Student: A tryptophan sits in a loop just ahead of a strand in this site. The target is a putative bacterial tRNA (cytidine(34)-2'-O)-methyltransferase: MSLNIVLFQPEIPQNTGNIARTCVLTNSKLHLIKPLGFSLDEKHLRRAGLDYWKYLDLTIYESYEELREKYKDSNFYFSTTHGNNFYTDVKYSDGDFIVFGRESSGLPDEIRDSDPSKCIRVPMINTTTRSLNLSNTVAIVTYEALRQVGFPDMK

The starting minibinder has 90 residues: QLKIEASDEAVEAREGGFFFRAKRVVDDDGDYFFELNVYYRSEDEDEYKKVARITVKSKNQSKDKMIKVFRKNVALFYLLAPFLYDDDFF

The two are predicted to dock like this:
Amino acid sequence: MSLNIVLFQPEIPQNTGNIARTCVLTNSKLHLIKPLGFSLDEKHLRRAGLDYWKYLDLTIYESYEELREKYKDSNFYFSTTHGNNFYTDVKYSDGDFIVFGRESSGLPDEIRDSDPSKCIRVPMINTTTRSLNLSNTVAIVTYEALRQVGFPDMK
Amino acid sequence: QLKIEASDEAVEAREGGFFFRAKRVVDDDGDYFFELNVYYRSEDEDEYKKVARITVKSKNQSKDKMIKVFRKNVALFYLLAPFLYDDDFF
């Protein structure tokens, strides 16, 4: 099983990095919708050797609409705190797209509201506590989808 | 810093154990992409391993624009690499 994880205008490179690691370890594809809210200045990056390898499959789009047009026939879920479905209430299938919003402001209304029946959320206690970190939310939803299909080829 | 070699077929660079090669591709739907493949070989190994593919949906671009896209996506790879290959990057 291979999922498609979509980050809409991600803002925090640590979150994107942790999500990329989740994707590599789950055989998921990562899609990034520009703009990216972090600098790509090559001068300050550390470069070191690799002791092992993992395969990263990453695609970058100028807009969400580019991705939707390319995959117009695919099944899409939208992760939002406004979703009426728990992430466990829907059935995930091979090749599904799961769209996650910006760290600071979530998904735009037009994306979130485009199909309310496809909006999912990770339930949390209702406090003054902030929402889960984006990378945690992605991992939780990804592993529920994998649980549903029995963790194929995973140990 | 990064020495880039560009030809009609590809944009390439080598740095440390990494080999970066990018080219224009057209997928089955007729969409154009700039596809960067990243390979790695340690000092003790003879064979490169493919460690990443970074694809940018795009229109046809000039060589100068392709080099800029190449540099940005190599930088993106280096930004993400510590999270993927963690123990030896820090």

How do they meet?

Tutor: All structures and outcomes here are computed predictions, untested by experiment. That tryptophan, Trp53, touches binder Val51. The binder's fifth strand pairs with target Leu56, Leu58 and Ile60, while its helix lies against the target helix bearing Thr16, Ala20 and Arg21. Each candidate changes the best binder so far, called the reference.

Student: What happens with tyrosine 40 to phenylalanine, proline 82 to arginine and leucine 84 to isoleucine?

Tutor: This candidate is predicted to bind more tightly and becomes the reference. On the binder helix, Ile84 keeps leucine's contacts with target Ala20, Arg21 and Leu56 and adds Val24, perhaps fitting that largely nonpolar patch better. Binder Phe40, in the fourth strand, still touches target Leu50 but has no hydroxyl to bond with its backbone. Binder position 82 makes no steady contact either way. No single change can take the credit.

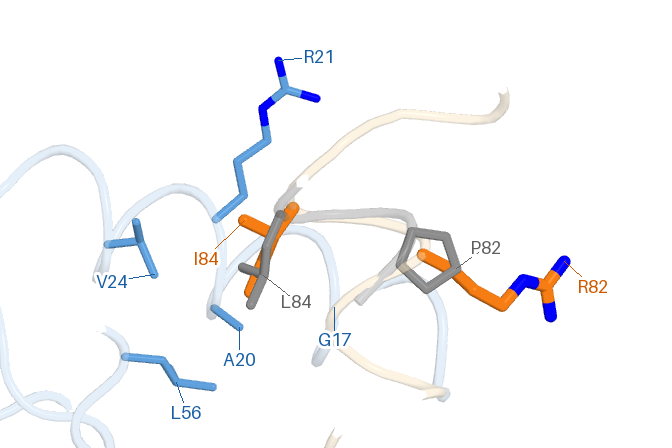
Leucine 84 to isoleucine and proline 82 to arginine, with old side chains gray, new ones orange, and target Ala20, Arg21, Val24 and Leu56 blue. The close-ups each come from a single predicted structure, whose polar contacts are dashed; the text follows the consensus of the predictions, so the two can differ.

Student: And arginine 53 to phenylalanine?

Tutor: The modelled interface deteriorates sharply. Binder Arg53 lies against target Tyr55, forms a salt bridge with Asp57 and makes backbone hydrogen bonds to Leu56 and Leu58. Phenylalanine holds none of these, and the binder shifts. The charge pair may help keep the strands aligned.

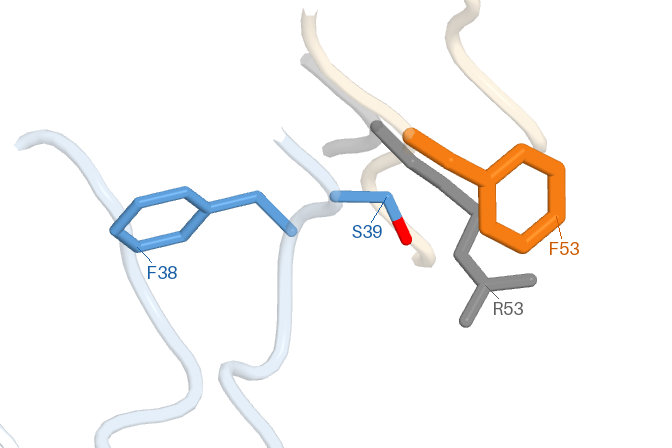
Arginine 53 to phenylalanine, with the old binder laid onto the new pose and target Phe38 and Ser39 drawn.

Student: What about serine 42 to valine, phenylalanine 83 to tyrosine and isoleucine 84 to tryptophan?

Tutor: Predicted binding is about the same, so the reference stays. Binder Trp84 trades target Ala20, Val24 and Leu56 for Leu50 and Trp53. Binder Tyr83 adds target Pro13 but loses a backbone hydrogen bond to Arg21, and the new loop valine only grazes target Asp51. Gains and losses may cancel.

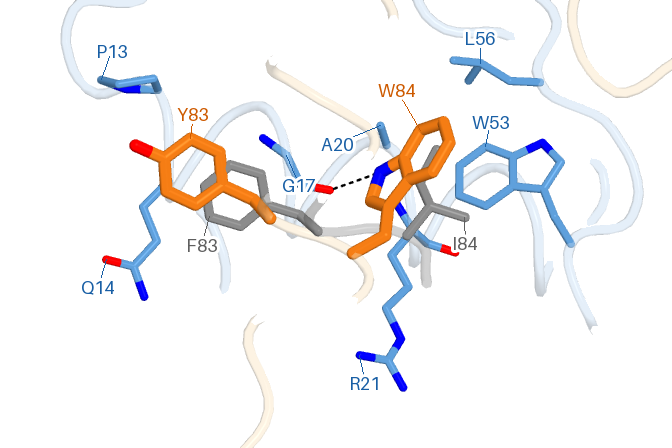
Isoleucine 84 to tryptophan and phenylalanine 83 to tyrosine, with target Pro13, Gln14, Arg21 and Trp53.

Student: Leucine 76 to alanine?

Tutor: It is predicted to bind far more weakly. From the binder helix, Leu76 reaches target Leu40, Leu58 and Ile60, whereas alanine reaches only Leu40. The short side chain probably leaves a hollow in this hydrophobic cluster.

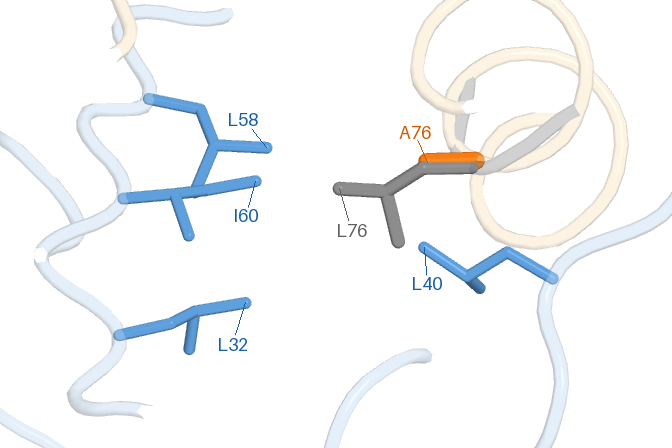
Leucine 76 to alanine, with target Leu32, Leu40, Leu58 and Ile60.

Student: How about glutamate 15 to serine, phenylalanine 33 to lysine and alanine 52 to isoleucine?

Tutor: The modelled interface deteriorates severely, and the binder cannot be placed reliably. In the reference, binder Phe33 touches target Lys70, binder Ala52 touches target Leu56, and binder Glu15 has no steady partner. Lysine might repel Lys70, or isoleucine might crowd the paired strands, but their effects cannot be separated.

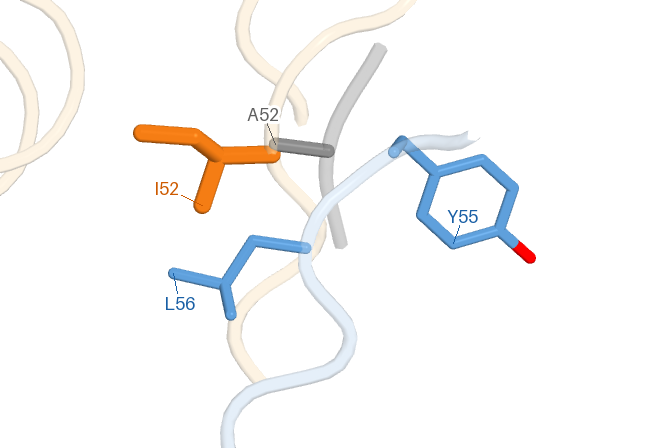
Alanine 52 to isoleucine, with target Tyr55 and Leu56.

Student: And glutamate 15 to aspartate, tyrosine 78 to glutamate and isoleucine 84 to tryptophan?

Tutor: Weaker binding is predicted. Binder Asp15 gains a salt bridge with target Arg46, but binder Glu78 loses the tyrosine's contact with that arginine, keeping only His44. Binder Trp84 again gives up target Ala20 and Leu56. The lost packing may outweigh the new charge pair.

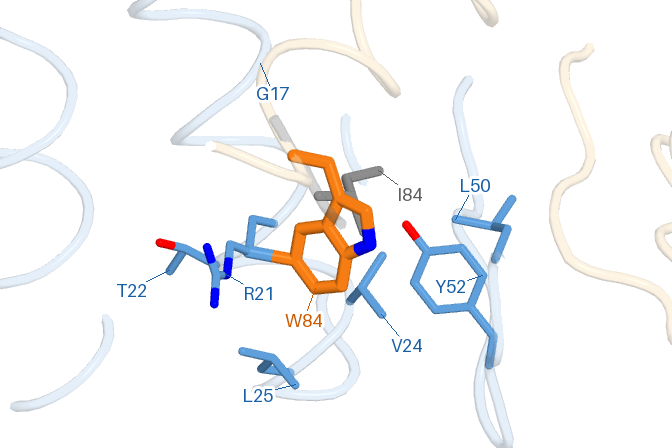
Isoleucine 84 to tryptophan, with target Gly17, Arg21, Val24 and Leu50.

Student: What does valine 51 to tryptophan do?

Tutor: This candidate is predicted to bind more weakly. The strand position keeps its contact with target Trp53 and its backbone bond to Leu56, but binder Phe40 and Tyr85 both lose target Leu50. The bulky ring may disturb how that target loop settles.

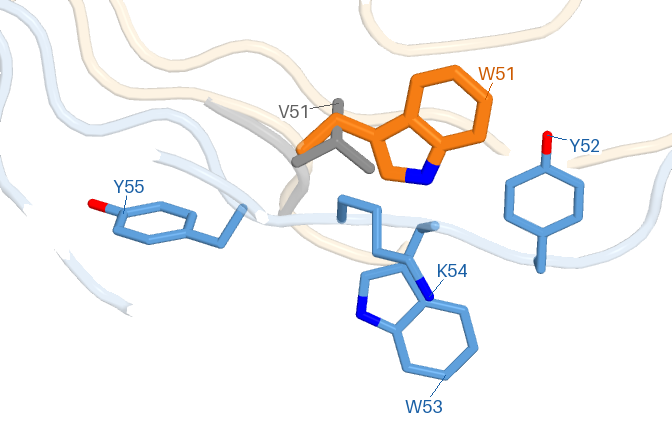
Valine 51 to tryptophan, with target Tyr52, Trp53, Lys54 and Tyr55.

Student: Glutamate 15 to tryptophan, phenylalanine 40 to isoleucine and lysine 50 to tyrosine?

Tutor: The modelled interface holds level, and the changes are not kept. Binder Trp15 finds target Leu45, binder position 40 switches from target Leu50 to Trp53, and binder Tyr50 rests on target Tyr55 as the lysine does. This target loop seems to accept several packing arrangements.

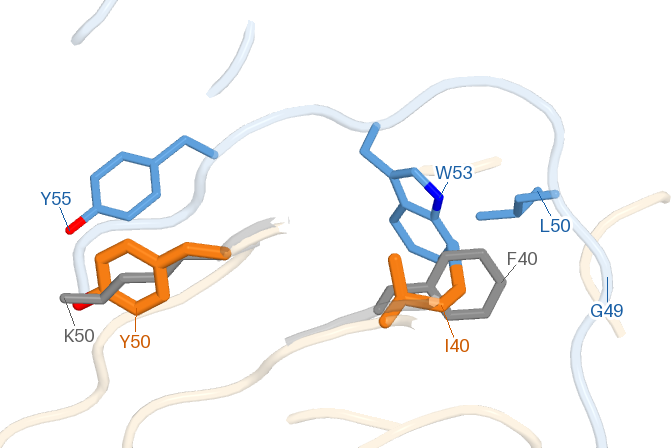
Phenylalanine 40 to isoleucine and lysine 50 to tyrosine, with target Leu50, Trp53 and Tyr55.

Student: What about leucine 80 to arginine?

Tutor: Predicted binding is much weaker, with no dependable placement of the binder. Its Leu80 sits against target Thr16 and Ala20, where the helices meet. A long, charged side chain is probably hard to bury there.

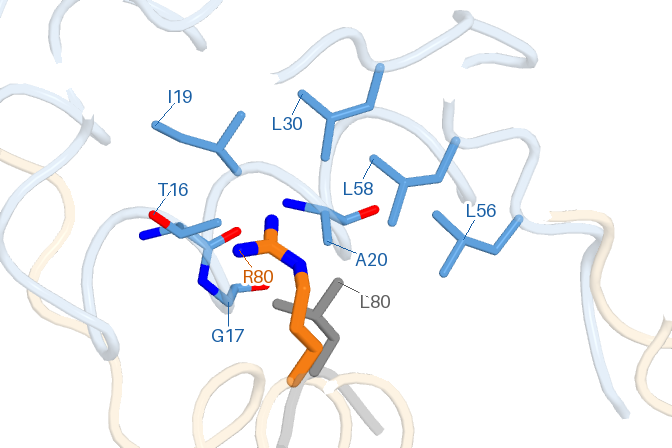
Leucine 80 to arginine, laid onto the reference pose, with target Thr16, Ala20, Leu56 and Leu58.

Student: And glutamate 43 to serine, arginine 53 to methionine and tyrosine 78 to alanine?

Tutor: The modelled interface deteriorates greatly, leaving the binder's position uncertain. Methionine cannot form the salt bridge with target Asp57, and alanine lacks the ring that meets target His44 and Arg46. Either loss could matter, while binder Glu43, in a loop, has no steady contact to lose.

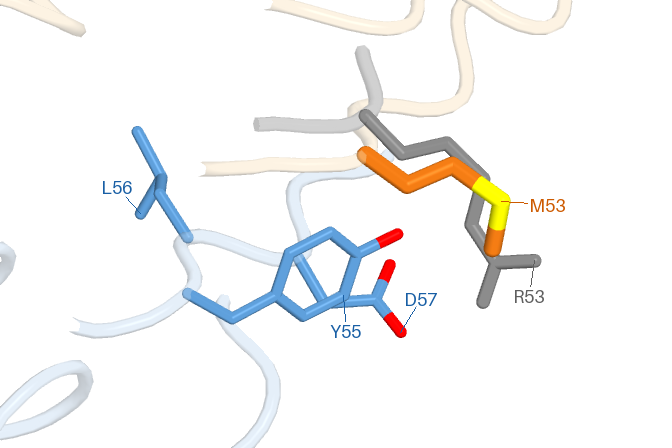
Arginine 53 to methionine, laid onto the reference pose, with target Tyr55, Leu56 and Asp57.

Student: How do glutamate 15 to arginine, phenylalanine 40 to leucine and leucine 80 to glutamate fare?

Tutor: That candidate is predicted to bind far more weakly, and no trustworthy arrangement emerges. It fits the idea that binder position 80 tolerates neither charge, although the other changes may contribute.

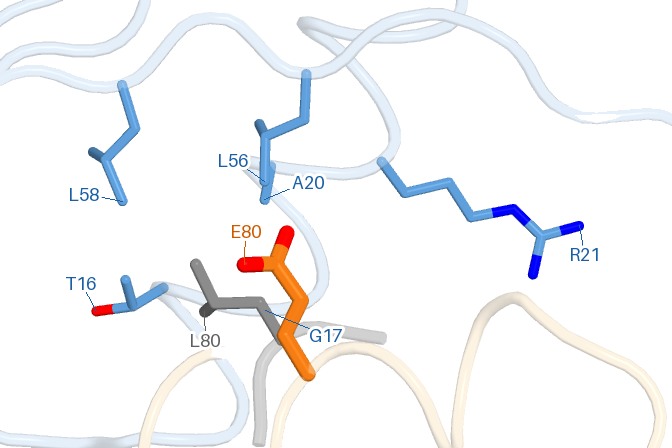
Leucine 80 to glutamate, laid onto the reference pose, with target Thr16, Gly17, Ala20 and Arg21.

Student: And leucine 80 to tyrosine?

Tutor: The modelled interface deteriorates, though less than with arginine. Binder Tyr80 keeps target Thr16, loses Ala20 and reaches Gly17, Leu32, Phe38 and Leu58. Touching more need not mean fitting better: the ring may be too large, or its hydroxyl costly to bury.

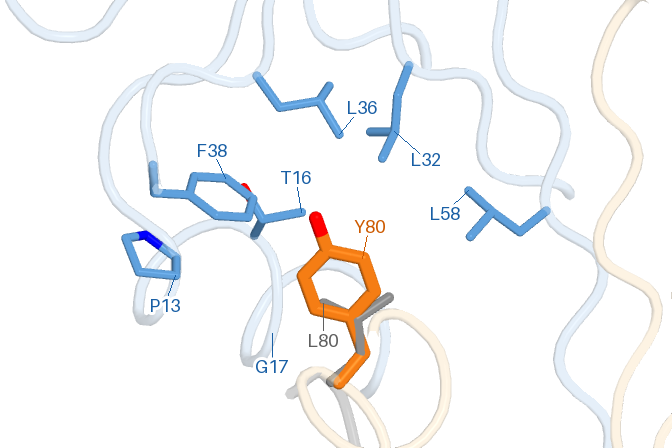
Leucine 80 to tyrosine, with target Thr16, Gly17, Leu32, Phe38 and Leu58.

Student: Phenylalanine 90 to leucine?

Tutor: Predicted binding hardly moves, so phenylalanine stays. This last binder residue only brushes the target, at Arg46 and Arg47 before and Arg21 after, so it probably contributes little. The salt bridge to target Arg21 passes from binder Asp86 to Asp87.

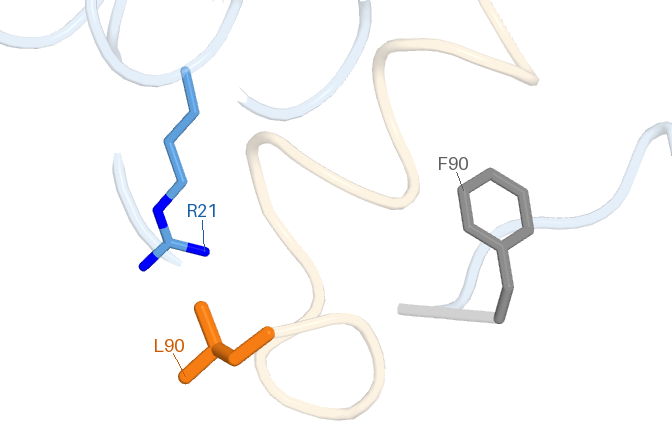
Phenylalanine 90 to leucine, with the old binder laid onto the new pose and target Arg21 drawn.

Student: What about threonine 55 to serine?

Tutor: The modelled interface improves, and this becomes the reference. Binder Ser55 keeps the backbone bonds to target Leu58 and Ile60 and the contact with Thr59. Removing a methyl group may make room for binder Phe33, which now also touches Thr59. Binder Asp29 and Asp31 gain salt bridges with target Lys70, but these also appear in candidates that fare worse, so they cannot alone explain the gain.

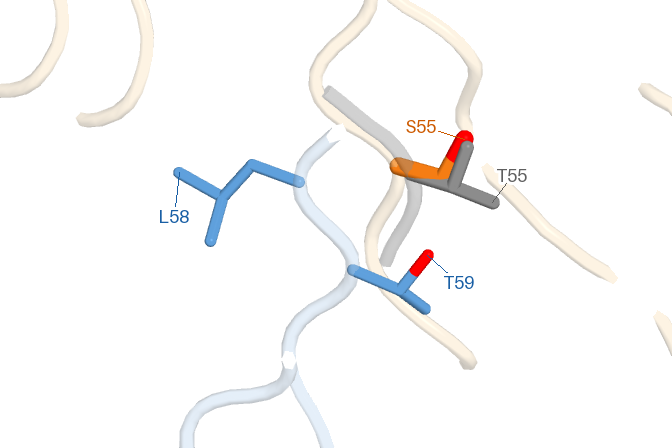
Threonine 55 to serine, with target Leu58 and Thr59.

Student: And tyrosine 32 to lysine?

Tutor: Predicted binding is essentially unchanged, and the reference stands. Neither residue at this position in the binder's fourth strand makes steady contact with the target, which probably explains the indifference.

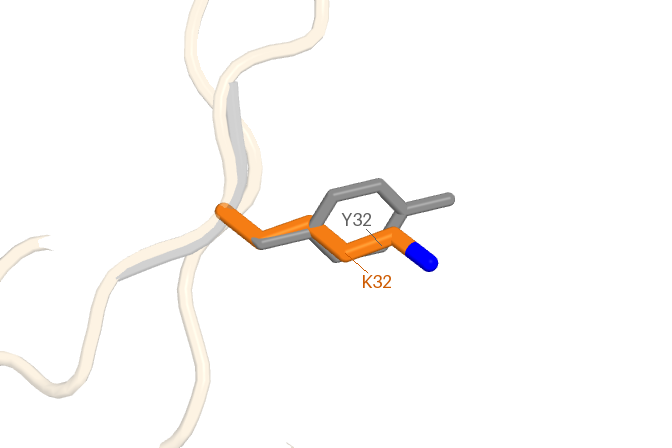
Tyrosine 32 to lysine, with no target residue near enough to draw.

Student: Which design is best overall?

Tutor: The one carrying tyrosine 40 to phenylalanine, threonine 55 to serine, proline 82 to arginine and leucine 84 to isoleucine. It is predicted to bind far more tightly than the start, with a confidently modelled interface. Its sequence is: QLKIEASDEAVEAREGGFFFRAKRVVDDDGDYFFELNVYFRSEDEDEYKKVARISVKSKNQSKDKMIKVFRKNVALFYLLARFIYDDDFF

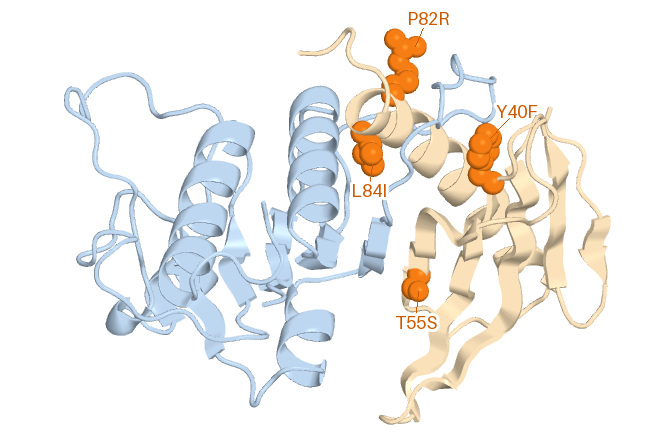
The final complex, with the target pale blue, the binder pale orange and side chains that differ from the start as orange spheres.

Student: So what does this target want from a binder?

Tutor: The predictions favor a paired strand backed by a hydrophobic helix. Binder positions 51 to 57 bond to the backbone of target Leu56, Leu58 and Ile60. Along that binder strand, valine is preferred to tryptophan at 51, arginine at 53 pairs with target Asp57, and serine is preferred to threonine at 55.

On the binder helix, they favor leucine at 76 against target Leu40 and Leu58, and leucine at 80 against target Thr16 and Ala20. Binder Ile84 appears to suit the patch around target Val24, though it is never tested alone.

They argue against removing the binder's arginine at 53, shrinking 76 to alanine, or putting a charge or a large ring at 80. Extra bulk and extra salt bridges bring no reliable predicted gain, so the central pairing and packing come first.